A glutamate projects from a helix of 2-oxo-4-hydroxy-4-carboxy-5-ureidoimidazoline decarboxylase, just past a short loop and beside a patch of mostly aliphatic side chains. This enzyme, from Pseudomonadota, is our target, and the binder is an antibody Fv. Every complex here is a computed model, and every binding outcome is a prediction drawn from those models rather than a measurement.

The target sequence is MSVSDGRRMSLTELNALPGDELVRRLGSVFEHSPWVAEGAGAARPFADFDAAHAAMMSVVLARSVDDQIAFLRAHPRLASRSRREAALAVESQAEQKAAGLDGVEEEKGELLDLLNRQYEERFGFPFIIAARENTIDSIIEALRRRMTASRDEEIAEALRQIATITRWRLGDLLETER

The starting design is VH: EVQLQQSGAELVKPGASVKLSCTASGFSITDYSIHWVKQRPEQGLEWIGRINADNSHTKYDPKFQGKATITADTSSNTAYLQLSSLTSEDTAVYYCARLFYTSYWGQGTTLTVSS VL: DIVLTQSQKFMSTSVGDRVSVTCKASQNILYFLAWYQQKPGQSPKALIYSAVRRQSGVPDRFTGSGSGTDFTLTISNVQSEDLAEYFCQQFFSFPLTFGGGTKLEIK

Numbering runs sequentially along each chain, with no antibody scheme. Binder residues are marked HC or LC for heavy or light chain, and unmarked residues are the target's.

The glutamate is Glu153. It forms a salt bridge with HC Arg50, accepts a hydrogen bond from HC Ser33, and lies against HC Phe100 and LC Phe94. CDR-H2 follows the loop from Thr148 to Ser150, HC Tyr101 rests on Val65, Ile155 and Ala156, and the light chain covers Arg160 and the surface from Ser58 to Ser64. Each variant is built on the best design so far, initially this one, and compared with it.

HC F100K with LC F94A is predicted to bind far more weakly. Both phenylalanines originally flank Glu153, with HC Phe100 also covering Asp152 and Ala156, and the variant has no reliable placement. Lysine might seem suited to an acidic surface, but its charge apparently cannot make up for losing both rings.

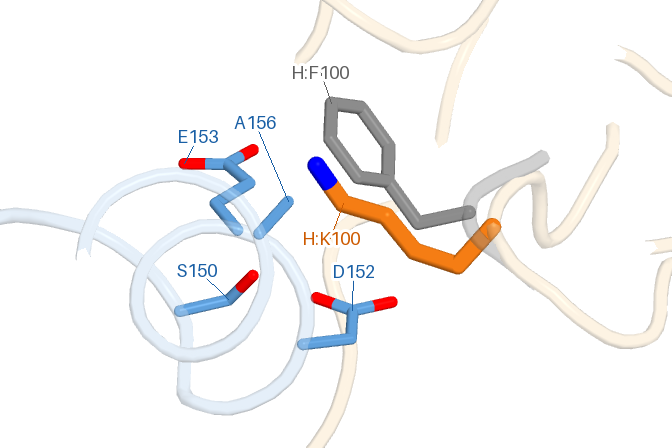
HC F100K laid onto the earlier pose near Asp152, Glu153 and Ala156, with the old side chain gray, the new one orange and target residues blue. Each close-up shows one of several predicted models, with close polar atoms joined by dashes; only those that persist from model to model count as bonds in the text.

Pairing HC S33H with HC F100Y greatly reduces predicted binding. HC Ser33 normally hydrogen-bonds to Ser150 and Glu153, where an imidazole may be too bulky, and tyrosine adds a hydroxyl that needs room beside Asp152. The modelled complex is too uncertain to show whether either is the problem.

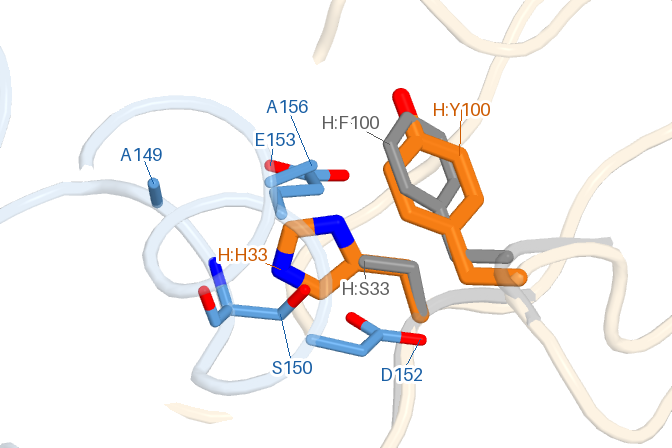
HC S33H and HC F100Y superimposed on the earlier pose, beside Ser150, Asp152 and Glu153.

With HC F100N, LC R53Y and LC F94Y, predicted affinity falls steeply. Asparagine offers much less nonpolar surface to Glu153 and Ala156, a rigid ring replaces the arginine lying along Ala62 to Ser64, and another hydroxyl arrives near Glu153. No convincing binding mode emerges, and the three effects cannot be separated.

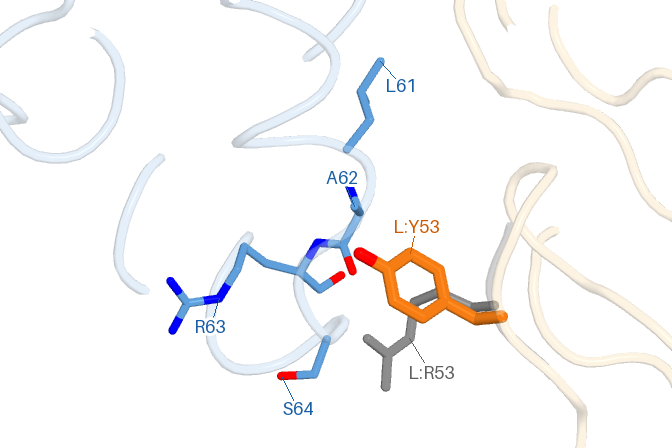
LC R53Y overlaid on the earlier pose, alongside Leu61 to Ser64.

LC R53Q alone is expected to reduce affinity. Glutamine keeps the hydrogen bond to the Ala62 backbone and still lies against that residue, but loses the arginine's packing with Arg63 and Ser64. In this setting, the shorter side chain seems to give up surface without gaining anything.

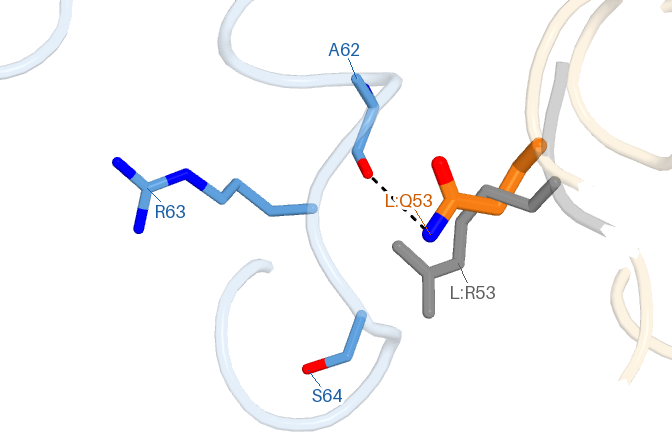
LC R53Q beside Ala62, Arg63 and Ser64.

For HC S33T with LC F92I, the predicted effect is strongly negative. Threonine retains the hydroxyl used for Ser150 and Glu153 but adds a methyl, while isoleucine replaces a ring resting on Arg160. Branching near the backbone could be awkward at either site, although the variant's geometry is too doubtful to tell.

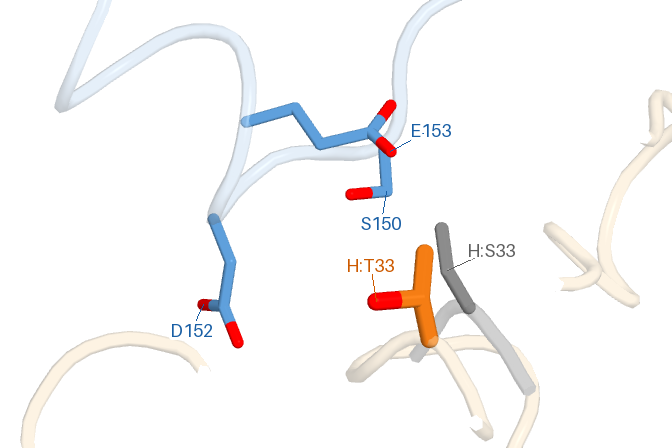
HC S33T with Ser150, Asp152 and Glu153.

The single substitution HC S33D is predicted to make the Fv bind far more weakly. Serine can donate a hydrogen bond to Glu153, whereas aspartate cannot, and it brings negative charge toward both Asp152 and Glu153. There is no dependable pose to inspect, but repulsion and the lost donor are likely causes.

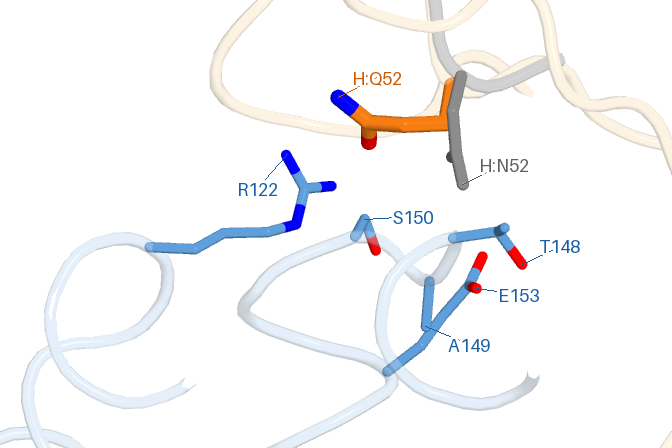
HC N52Q, a separate substitution, near Thr148, Ser150 and Glu153.

Correction of order: the HC S33D variant comes after a variant combining HC N52Q with LC F92Y, for which predicted binding is sharply reduced. HC Asn52 hydrogen-bonds to the Thr148 backbone and sits against Ser150, so an extra methylene could misplace its amide. The new hydroxyl near Arg160 may also matter, and the complex is too ill-defined to decide. Neither variant is kept.

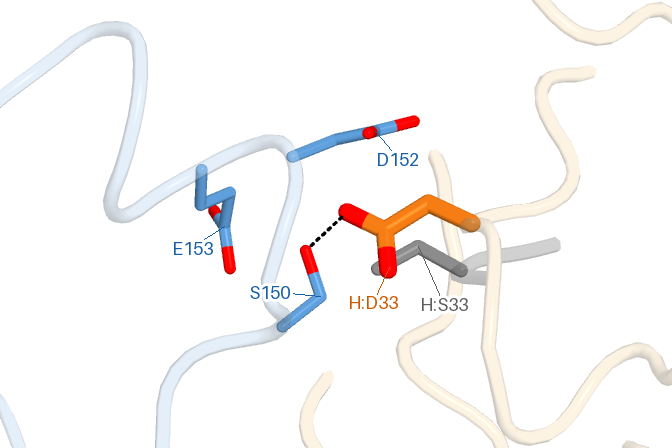
HC S33D with Ser150, Asp152 and Glu153.

LC F91W with LC F92G is expected to enhance affinity. The tryptophan only grazes Ala156 and Arg160, and glycine gives up ring packing on Arg160 while keeping the backbone hydrogen bond. Elsewhere, HC Tyr101 gains a hydrogen bond to Gln68 and LC Leu30 meets Arg160, suggesting that the pair lets the Fv settle differently. Both substitutions are carried forward.

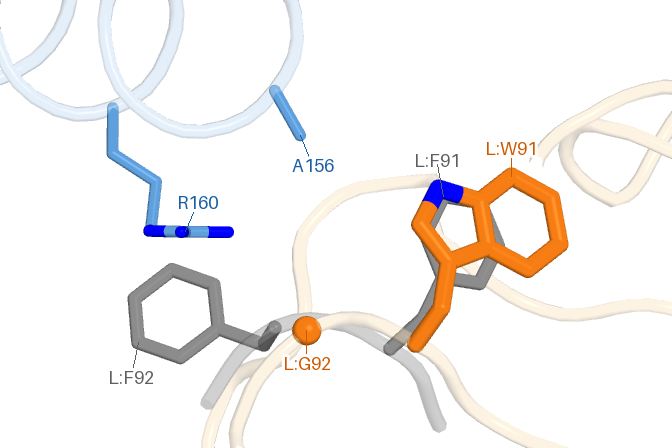
LC F91W and LC F92G near Ala156 and Arg160.

After HC F100L and HC Y101F, predicted binding is essentially unchanged. Leucine covers Asp152 and Glu153 as the ring did. HC Phe101 keeps Val65 and Ile155, trading the Gln68 hydrogen bond and Asp152 contact for Ala156 and Leu159, while new hydrogen bonds link HC Asn52 to Glu153 and the LC Trp91 backbone to Arg160. Gains and losses appear to cancel, and the pair is not kept.

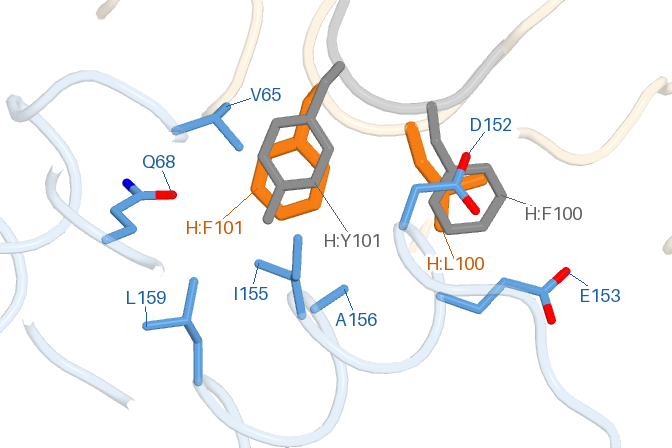
HC F100L and HC Y101F among Val65, Gln68, Asp152, Glu153 and Leu159.

Predicted affinity falls with HC N52L and LC S50G. Leucine still touches Ser150 but cannot hydrogen-bond to the Thr148 backbone, and HC Ser33 loses its bond to Ser150. LC position 50 hardly reaches Leu61 either way. The polar losses probably outweigh new packing of LC Tyr31 on Ala54 and Met57.

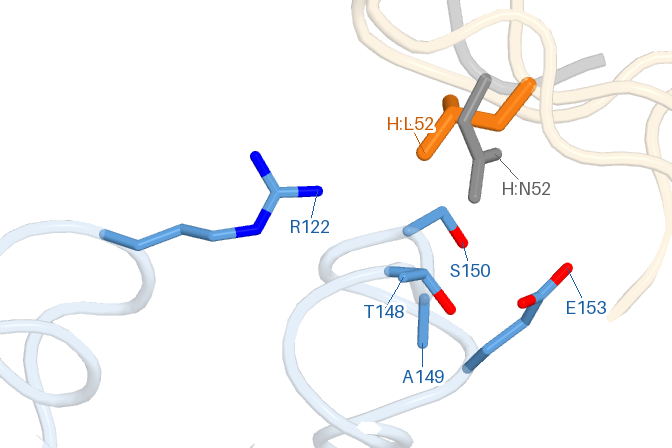
HC N52L beside Thr148, Ala149, Ser150 and Glu153.

The variant carrying HC N52S, LC G92F and LC F94L is predicted to bind much more weakly. Serine may be too short to reach the Thr148 backbone, leucine removes an aromatic face from Glu153, and a ring returns beside Arg160. Without a trustworthy pose, none can be singled out.

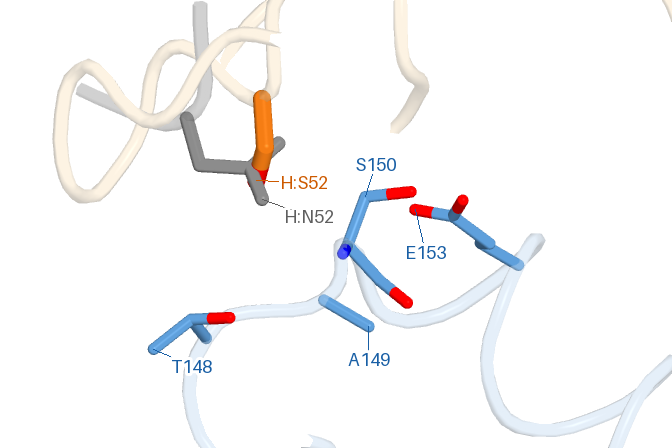
HC N52S with Thr148, Ala149, Ser150 and Glu153.

With LC Y31L, LC S50L and LC G92F, predicted affinity rises. LC Leu31 loses the tyrosine's hydrogen bond to Ser58 but packs against Ser58, Leu61 and now Ala62. LC Phe92 again covers Arg160, while LC Leu50 only brushes Leu61, Arg63 and Gln68. LC Phe32 also gains contact with Leu61, and HC Asn52 bonds to Glu153. A better nonpolar fit is a plausible explanation, and all three substitutions join the best design so far.

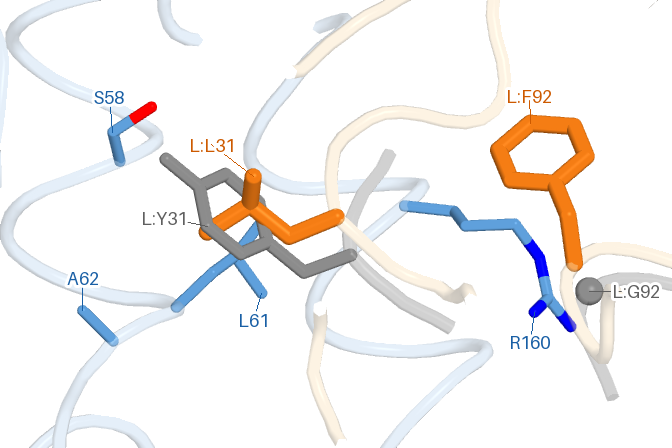
LC Y31L and LC G92F with Ser58, Leu61, Ala62 and Arg160.

Together, LC L30F, LC F92E and LC F94W are expected to reduce affinity greatly. LC Phe30 keeps Ala163 but exchanges Leu61 for His53. LC Glu92 retains the backbone bond to Arg160, yet loses the packing and forms no salt bridge. LC Trp94 still meets Glu153. Despite some new contacts elsewhere, HC Phe100 loses Asp152 and Ala156, and HC Tyr101 loses Asp152, as though the larger light-chain rings displace CDR-H3.

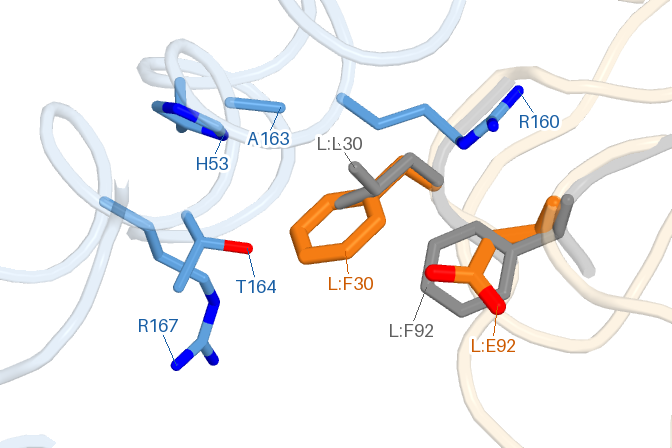
LC L30F and LC F92E near His53, Arg160 and Ala163, with the old binder laid onto the new pose.

HC R50Y, HC Y101V and LC L31V have a strongly negative predicted effect. They remove the charge that pairs with Glu153, the ring and hydroxyl that reach Val65, Ile155 and Gln68, and some of the side chain over Leu61. Any of these could explain why the model finds no settled arrangement.

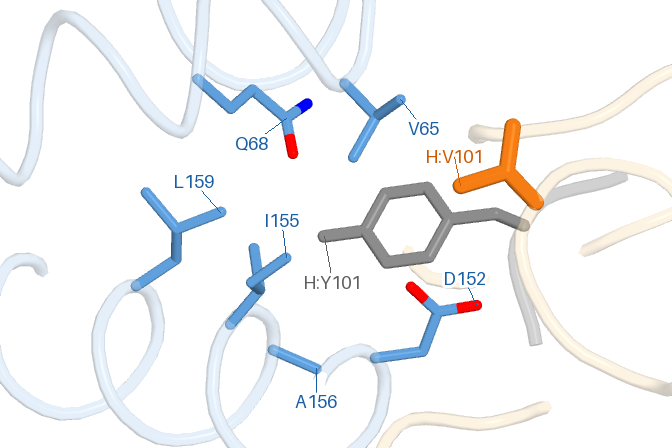
HC Y101V placed on the earlier pose, among Val65, Gln68, Asp152 and Ile155.

When HC Y101V comes with HC H57S and LC V52Y, predicted binding is greatly reduced. Serine replaces the histidine against Thr148, and a large ring replaces the valine against Ala62. The docking is again uncertain. The shared valine substitution suggests that HC position 101 needs a longer reach, though it is never tested alone.

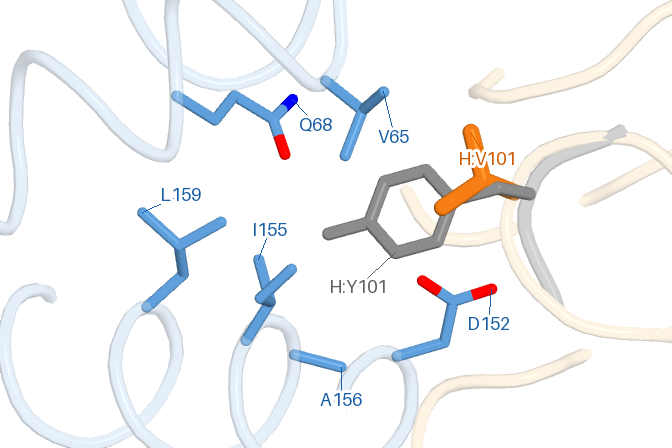
HC Y101V from this variant, overlaid on the earlier pose near Val65, Gln68 and Ile155.

LC L30Y with LC L31I is predicted to bind far more weakly. Both leucines lie on Leu61, with LC Leu30 also touching Ala163 and LC Leu31 touching Ser58 and Ala62. A bulkier ring and a shifted branch point may spoil that fit, but the modelled contacts are too unreliable to confirm it.

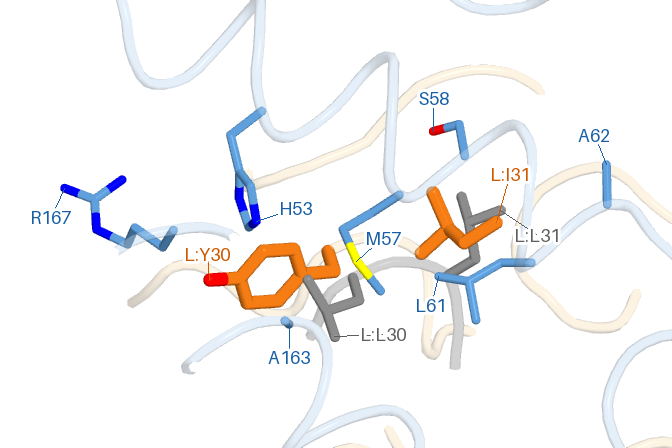
LC L30Y and LC L31I around Ser58, Leu61, Ala62 and Ala163.

LC R53Q is tried again, now on the altered light chain, and predicted binding is improved. The arginine packs along Ala62 to Ser64 and bonds to the Ala62 backbone, whereas glutamine now hydrogen-bonds to the backbones of Leu61, Ala62 and Arg63. LC Leu31 loses its Ala62 contact. The intervening substitutions presumably position the amide better against the main chain, which would explain the opposite result earlier. The substitution is kept.

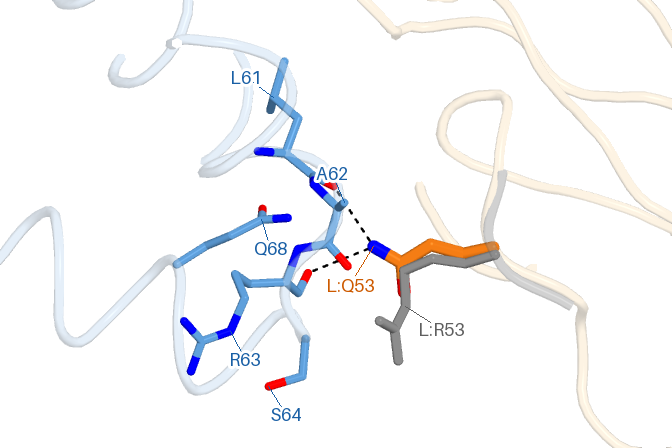
LC R53Q with Leu61, Ala62, Arg63, Ser64 and Gln68.

The best design overall carries LC Y31L, S50L, R53Q and F91W, with LC Phe92 restored and the heavy chain unchanged. Its interface is modelled with confidence, and it is predicted to bind far more tightly than the starting design.

Its sequence is VH: EVQLQQSGAELVKPGASVKLSCTASGFSITDYSIHWVKQRPEQGLEWIGRINADNSHTKYDPKFQGKATITADTSSNTAYLQLSSLTSEDTAVYYCARLFYTSYWGQGTTLTVSS VL: DIVLTQSQKFMSTSVGDRVSVTCKASQNILLFLAWYQQKPGQSPKALIYLAVQRQSGVPDRFTGSGSGTDFTLTISNVQSEDLAEYFCQQWFSFPLTFGGGTKLEIK

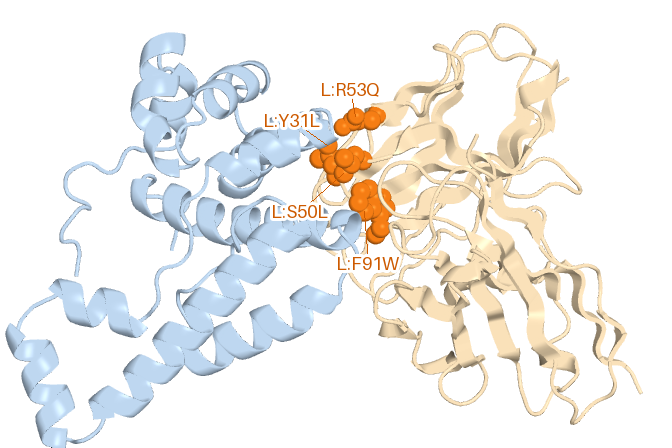
The whole final complex, with the target pale blue, the binder pale orange and side chains that differ from the start as orange spheres.

Around Glu153 and the preceding loop, the predictions favor a precise polar arrangement: a small donor at HC Ser33, a short amide at HC Asn52 and a positive charge at HC Arg50, supported by HC Asp54 pairing with Arg122 and by HC Asn55 and HC His57 at Thr148. Beside it they favor substantial hydrophobic side chains at HC Phe100, HC Tyr101 and LC Phe94, with leucine and phenylalanine tolerated together at HC 100 and 101. Toward Leu61, Arg160 and Ala163, they favor leucines at LC 30 and 31 and phenylalanines at LC 32 and 92, although glycine serves at LC 92 alongside LC Trp91. Glutamine at LC 53 is preferred once it can engage the backbone from Leu61 to Arg63.

The clearest thing to avoid is an acid at HC 33. Combined substitutions also argue, less directly, against extra bulk at HC 33 or LC 30, replacing HC Asn52 or LC Phe94, polar residues at HC 100, and a short side chain at HC 101. The predicted gains come from adjusting the light chain while leaving the residues around Glu153 in place.